# A minibinder against a PIN domain protein

The target is a PIN domain protein, possibly one domain of a longer chain. Its site is a largely helical surface running into a loop and a strand, with hydrophobic side chains flanked by acidic ones.

Target sequence: MKRIKVYLDTSVIGGCFDKEFEIYSNKLFDSIRNKYLQAVISDITISELERAPDYISEVLLSLSPDSVEIVNTDSEIIELAEKYLREGIVSENYKSDALHIAIATVYRIDVLVSWNFRHIVNLQKIKLFNSVNLKEGYQVLDIRTPLEVIENGK

Starting binder, 82 residues: NLLSREEIKEEFGLGEFEDDEDAEFNEEILDLLEQKVNEEQLQQAKQIFSLIKKAKRYAKKKGKKGAKKKHIEWIKVFVKKQ

The predicted pose of the binder on its target:
Amino acid sequence: MKRIKVYLDTSVIGGCFDKEFEIYSNKLFDSIRNKYLQAVISDITISELERAPDYISEVLLSLSPDSVEIVNTDSEIIELAEKYLREGIVSENYKSDALHIAIATVYRIDVLVSWNFRHIVNLQKIKLFNSVNLKEGYQVLDIRTPLEVIENGK
Amino acid sequence: NLLSREEIKEEFGLGEFEDDEDAEFNEEILDLLEQKVNEEQLQQAKQIFSLIKKAKRYAKKKGKKGAKKKHIEWIKVFVKKQ
């Protein structure tokens, strides 16, 4: 059976060390380690990790590389992210959040998983991102917290 | 090859690790990167290696050892043709 693919932003990885999020971030990583989920990260995720504290990189690299797929931005993804910005869903200062959404949409990842309530796991913004996705001919992107992925998988 | 062994050393900053275990690790990385890789593979290997350096720095601070084999596997994924 194919594993469900979960796109991760840096908030999920850093959440392993945050008292508020650590239970479900660590359970999500355990599910990846146990081969129940396939992780997907991008060149945007890697760029964010390069700027993050050193200990956050250890979490990602503790996974087997065969449980992690790496995907990259391209011109189609950039065009879609620019449409999110032109609609005002997030400001230009948060273009990386728009890129996470666009990457997961274009690559048809099963679910984008994040703790970013301000710009990603935000009810109004999810509706707006997916309105643009449908208008541009893409499928609706499923956007959840780690808690929702782990608890709903019971 | 896009780069010579010496150019790879410079671009990856392989002189940053100074103990014997790091010397062996650096040689394995060099051997992998001397394979024929395209520009995308090289760029991805550089990005992953930057994360490996961060992880190794943290491990040394905590007195931990022994992620070398897994880090080599990460680089191998990105130097193989896909």

All structures and binding changes here are computed from modelled interfaces, not measured. Each variant is compared with the baseline, the best design so far. Edited positions are the binder's, and the residues they touch are the target's.

## Helices 3 and 4 across the site

The first variant changes Q to Y at position 47 and W to I at position 74. Q47 rests on target I46, while W74 lies against L60, L61, P65 and V68 and hydrogen-bonds to the target backbone. With both edits present, the binder's predicted hold stays about the same, and the baseline stands. I74 keeps only P65, but Y47 adds target D43, I70 and N72, so a gain may offset a loss.

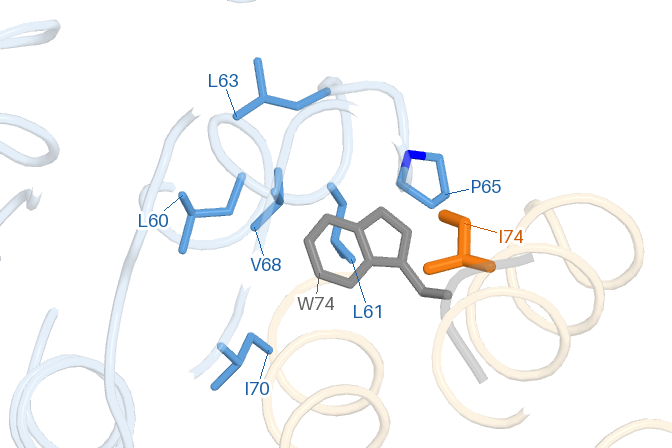
W to I at position 74 (old side chain gray, new orange), with target L60, L61, P65 and V68 in blue. These views use one predicted model apiece and draw its polar contacts as dashes; only those that persist from model to model count as bonds in the text.

Next come Q to T at position 47, K to Y at 70 and W to F at 74. The original residues touch target I46, S62 and the patch around L61, respectively. For predicted binding, the combination is very harmful. No reliable pose emerges, so contacts cannot explain the loss.

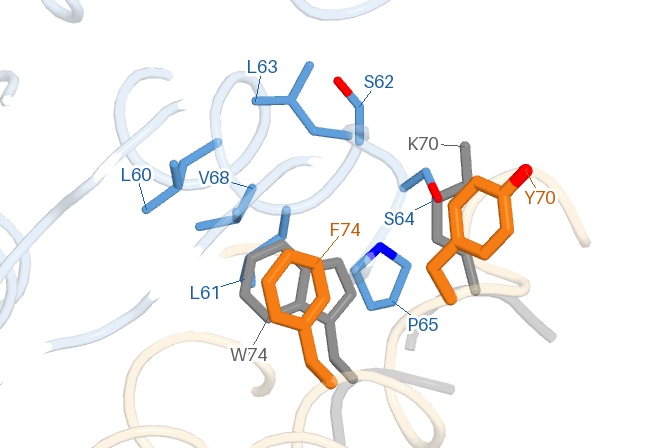
W to F at 74 and K to Y at 70, near target L61, S62 and P65.

Another variant takes Q to N at position 44, A to H at 55 and K to H at 70. Q44 grazes target N72, A55 meets E58, and K70 bonds to the S62 backbone. After these edits, the binder is expected to bind more loosely. N44 bonds to N72, H55 adds L61, and H70 switches to the L61 backbone, perhaps crowding that leucine.

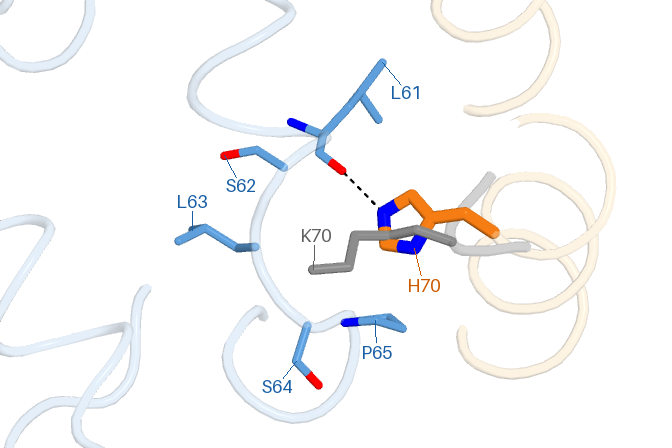
K to H at 70, beside target L61 and S62.

Now take L to F at position 51, R to E at 57 and F to Y at 78. L51 sits against target I46, L49 and E50, R57 pairs with D54, and F78 covers I70. The predicted effect on affinity is strongly detrimental. The binder cannot be placed reliably, though extra bulk at 51 and repulsion from target D54 are plausible causes.

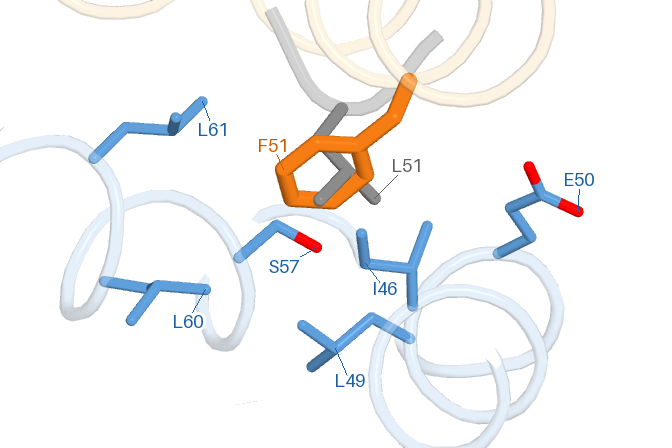
L to F at 51, among target I46, L49 and E50.

L to F at position 51 returns with F to V at 78, again altering the contacts around target L49 and I70. With this pair, the modelled hold loosens sharply. F51 reaches target S57, L60 and L61, while V78 loses I70 and binder W74 loses L60. The ring may intrude on the tryptophan's space, and valine seems too short to reach the strand.

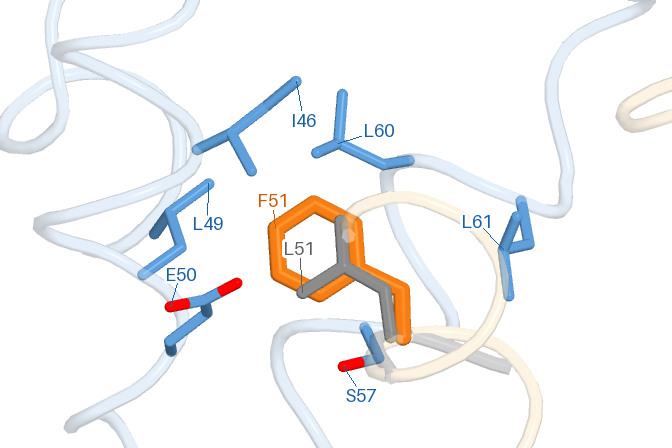
L to F at 51, with target L49, S57, L60 and L61.

The next edits are Q to R at position 47 and K to N at 70, whose original side chains touch target I46 and S62. For predicted binding, they are inconsequential. R47 forms a salt bridge with target E50, and N70 keeps the S62 backbone bond. Binder S50 loses its own bond to E50, suggesting an exchange of partners with little net gain.

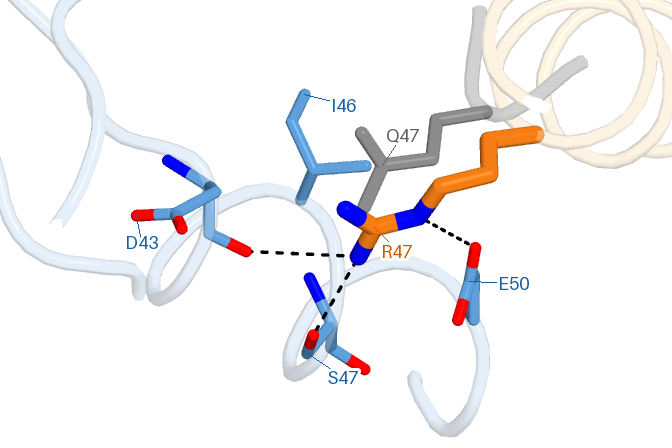
Q to R at 47, with target D43, I46, S47 and E50.

Q to G at position 35 comes with K to L at 70. Q35 lies in a loop without steady target contact, and K70 touches and bonds to target S62. After these edits, the binder is predicted to bind tighter, and this becomes the baseline. L70 rests on S62 without the hydrogen bond. Leucine may favor the helix, or glycine ease the loop, but the contacts do not explain the gain.

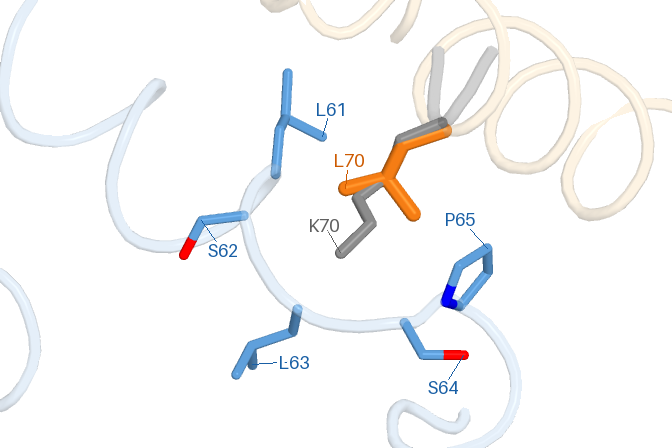
K to L at 70, beside target S62.

## The acidic rim and the loop around target P65

The next variant changes S to R at position 50, K to R at 54 and W to Y at 74. S50 brushes target E50, K54 pairs with D54, and W74 bonds to the L61 and L63 backbone. The expected effect on affinity is severely detrimental, with no dependable pose. Arginine preserves the charge at 54, so altered shape there or at 74 may matter.

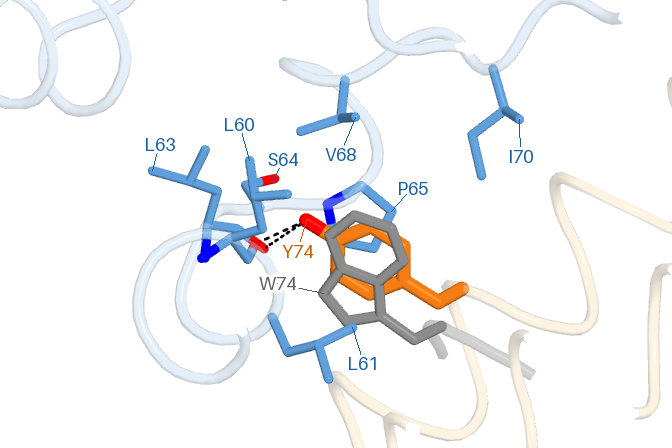
W to Y at 74, with target L60, L61, L63 and P65.

E to K at position 73 and V to T at 77 alter two residues lying against target P65. With both in place, the predicted hold is about unchanged, and neither is kept. Both still touch P65, and K73 adds a salt bridge to target D66, perhaps too exposed to water to contribute much.

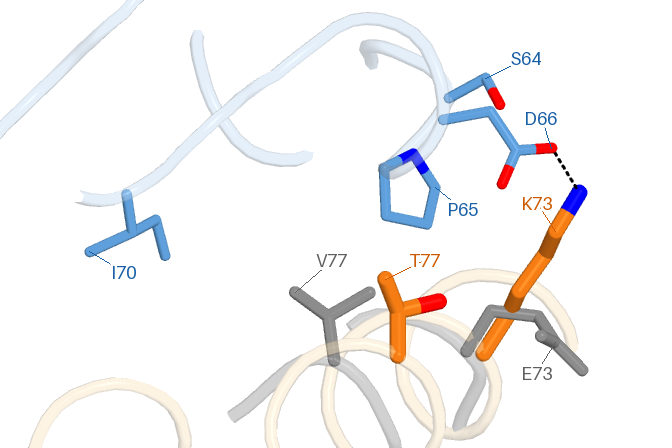
E to K at 73 and V to T at 77, near target P65 and D66.

E to K at position 73 reappears with H to Y at 71 and K to R at 81. E73 touches target P65, H71 skims L61, and K81 has no steady partner. For computed binding, the set is harmful. Y71 settles on L61, K73 pairs with D66, and R81 reaches V68 and I70, added contacts that leave the loss unexplained.

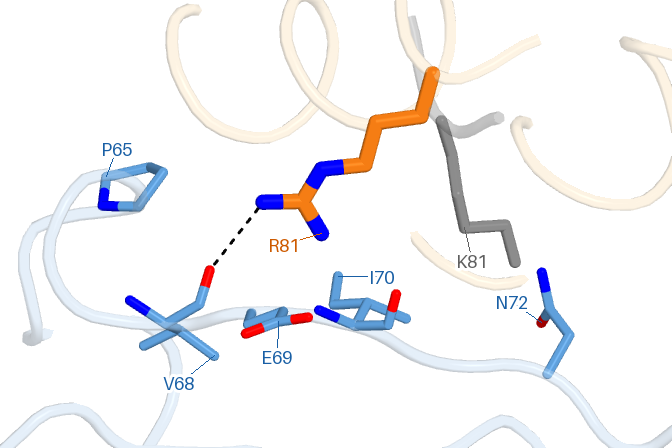
K to R at 81, near target V68 and I70.

Three edits then fall on residues without steady target contact: F to L at position 12, K to F at 56 and K to E at 80. After them, the modelled binder holds more loosely. The replacements also stay clear of the target, but binder R57 loses its salt bridge to target D54, suggesting an indirect shift of helix 3.

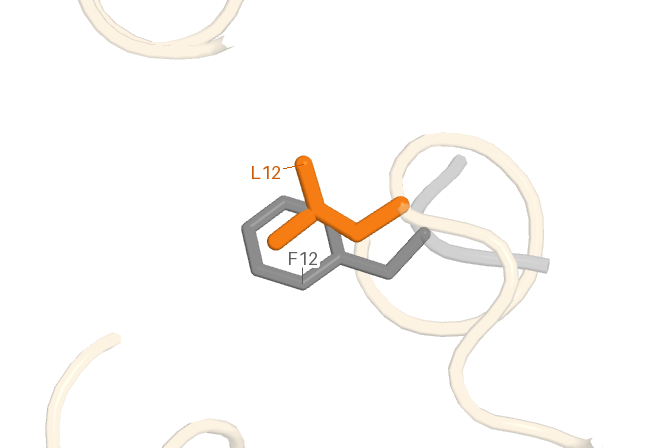
F to L at 12, with no target residue close enough to draw.

Next are Q to L at position 47, E to N at 73 and W to I at 74, replacing contacts with target I46, P65 and the L61 patch. The computed effect on affinity is strongly detrimental, and the pose is uncertain. I74 is tolerated alongside Y47 in the first variant, so it may lack that compensation here.

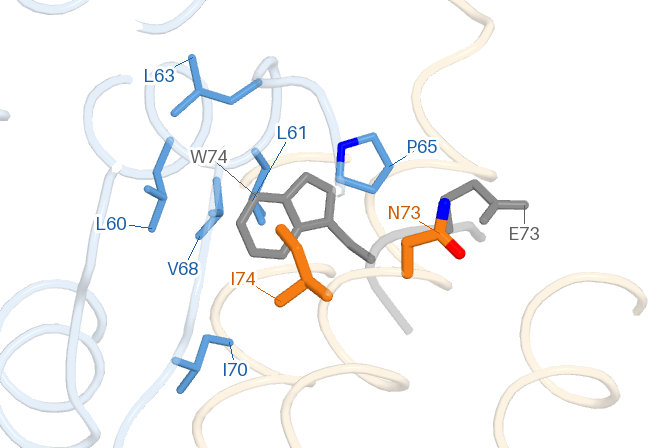
W to I at 74 and E to N at 73, near target L61, P65 and V68.

F to P at position 17, a loop residue with no steady target contact, accompanies H to Y at 71, at the edge of target L61. With these present, the predicted hold weakens greatly. There is no trustworthy pose to inspect. Proline could distort the fold, though both variants carrying Y71 fare badly.

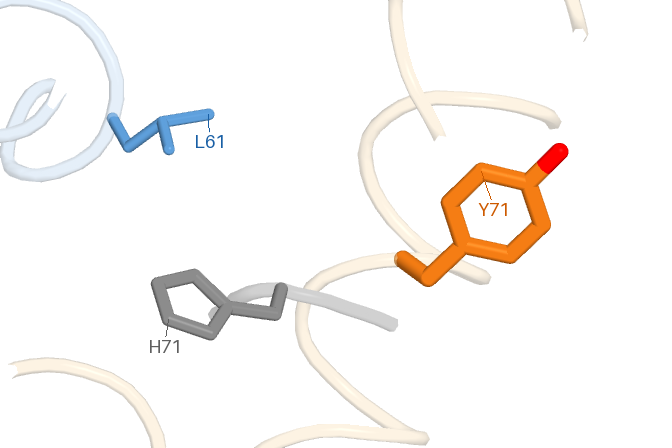
H to Y at 71, beside target L61.

## Along helix 3 and across to helix 4

Another variant makes R to H at position 57 and K to Q at 81. R57 pairs with target D54, while K81 has no lasting contact. For modelled binding, the edits make little difference. H57 hydrogen-bonds to D54, and Q81 grazes V68 and I70. Both salt bridges to D54 go, possibly balanced by new bonds from binder Q44 and Q47.

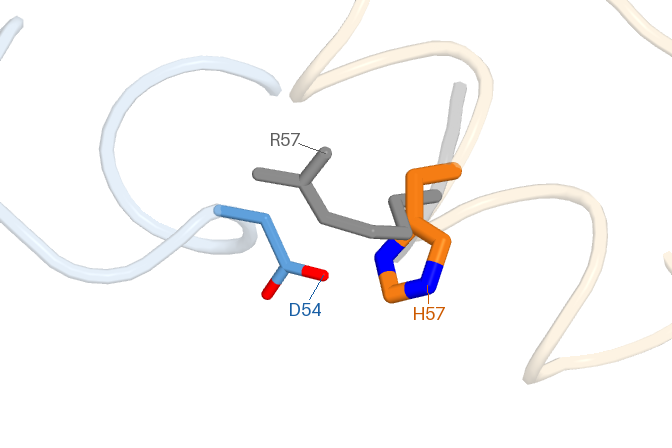
R to H at 57, beside target D54.

E to N at position 40 and Q to I at 41 come with V to T at 77. Of the old residues, only V77 steadily touches the target, at P65. After these edits, predicted binding is much tighter, and all three enter the baseline. T77 keeps P65, and N40 and I41 make no steady contact, but binder Q44 gains target I46 and N72 while Q47 bonds to target S47. Since T77 brings no gain alongside K73, the edits at the start of helix 3 may be reseating it, though no variant isolates them.

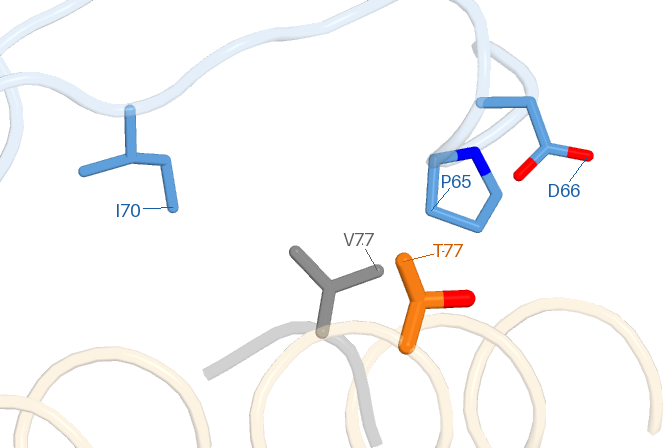
V to T at 77, near target P65, D66 and I70.

Then come I to L at position 52, K to T at 54 and E to R at 73. I52 touches target L61 and E73 touches P65, while K54 pairs with D54 and bonds to the E50 and A52 backbone. The predicted effect on affinity is heavily detrimental. L52 and R73 keep their partners, but T54 merely rests against D54. Losing lysine's reach and charge is the likeliest cause.

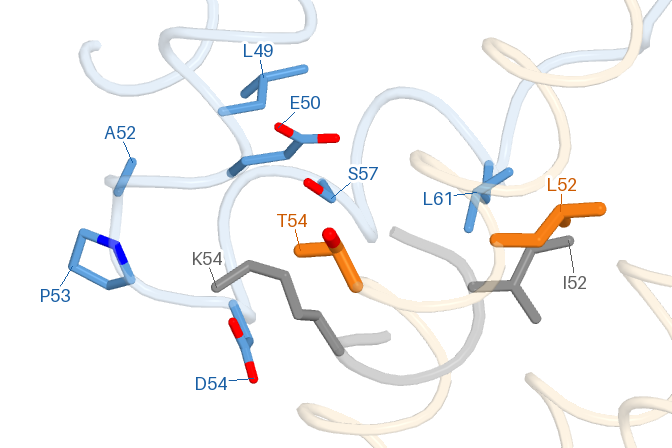
K to T at 54 and I to L at 52, with target E50, A52, D54 and L61.

The next variant has Q to T at position 44, A to Q at 55 and L to Q at 70. Q44 meets target I46 and N72, A55 meets E58, and L70 meets S62. With these edits, the expected hold slackens greatly. T44 loses I46, while Q55 and Q70 converge on L61, so lost packing and crowding may both contribute.

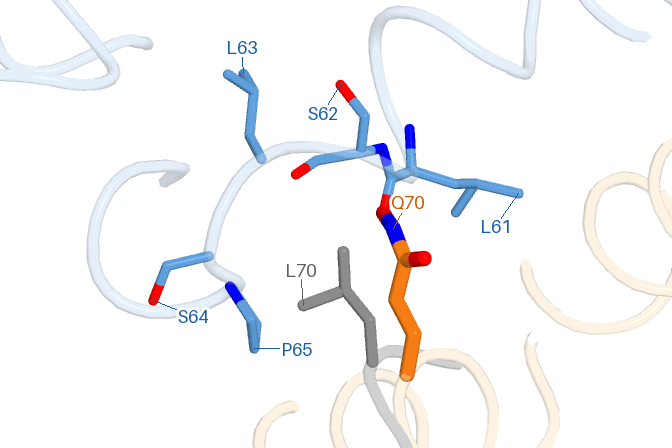
L to Q at 70, beside target L61 and S62.

Q to T at position 47 joins A to N at 55 and L to Y at 70. Q47 now engages target I46, S47 and E50, with A55 on E58 and L70 on S62. For predicted binding, this set is very harmful. T47 shifts toward target I70 and N72, N55 toward D54, S57 and L61, and Y70 toward L61 and P65. The binder appears to slide into a less favorable position.

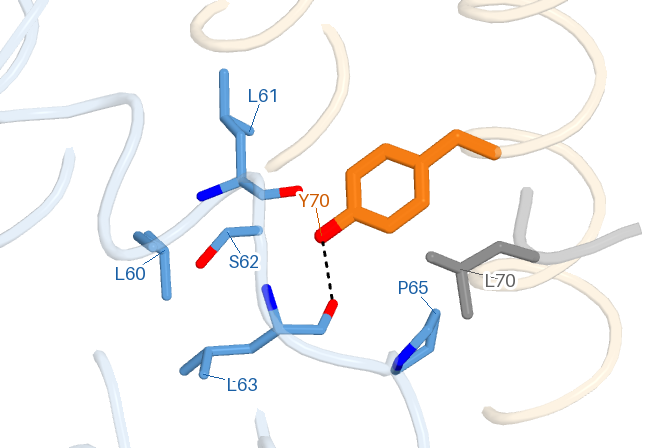
L to Y at 70 near target L61, L63 and P65, with the old binder laid onto the new pose.

Y to F at position 58 comes with H to L at 71 and T to V at 77. Y58 lies across target D54, Y55 and E58, H71 brushes L61, and T77 touches P65. After these edits, the binder is expected to bind far more loosely. No clear pose supports an explanation, though tyrosine's hydroxyl may suit the acidic rim.

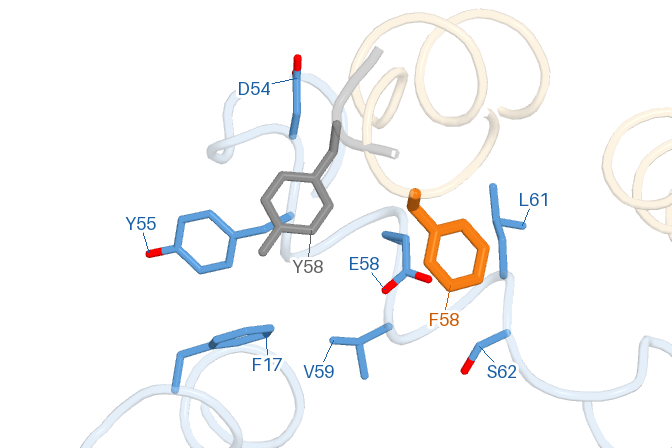
Y to F at 58 near target D54, Y55 and E58, with the variant laid onto the earlier design's pose.

## The interface as a whole

The best design, predicted to bind far better than the start, carries Q to G at 35, E to N at 40, Q to I at 41, K to L at 70 and V to T at 77.

Final sequence: NLLSREEIKEEFGLGEFEDDEDAEFNEEILDLLEGKVNENILQQAKQIFSLIKKAKRYAKKKGKKGAKKLHIEWIKTFVKKQ

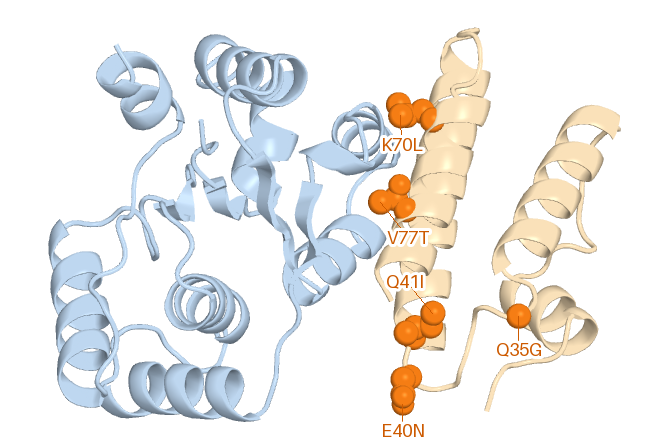
The final complex, with the target pale blue, the binder pale orange and side chains that differ from the start as orange spheres.

The predictions favor a hydrophobic center, with binder L51 on target L49, I52 on L61, and W74 spanning L60, L61, P65 and V68 while bonding to the backbone. Around it they favor polar side chains with reach: binder Q44 and Q47 toward target N72, S47 and E50, K54 toward D54, and Y58 along the acidic rim. Leucine at 70 and threonine at 77 suit the edge, while charge at 57 and 73 seems negotiable. Residues outside the contact surface, such as those where helix 3 begins, may matter too.

The predictions disfavor phenylalanine at 51, a short side chain at 54, anything tried in place of alanine at 55 or histidine at 71, and replacing W74 without compensating contacts. Each of these occurs alongside other edits, so they are tendencies, and added contacts alone do not ensure tighter predicted binding.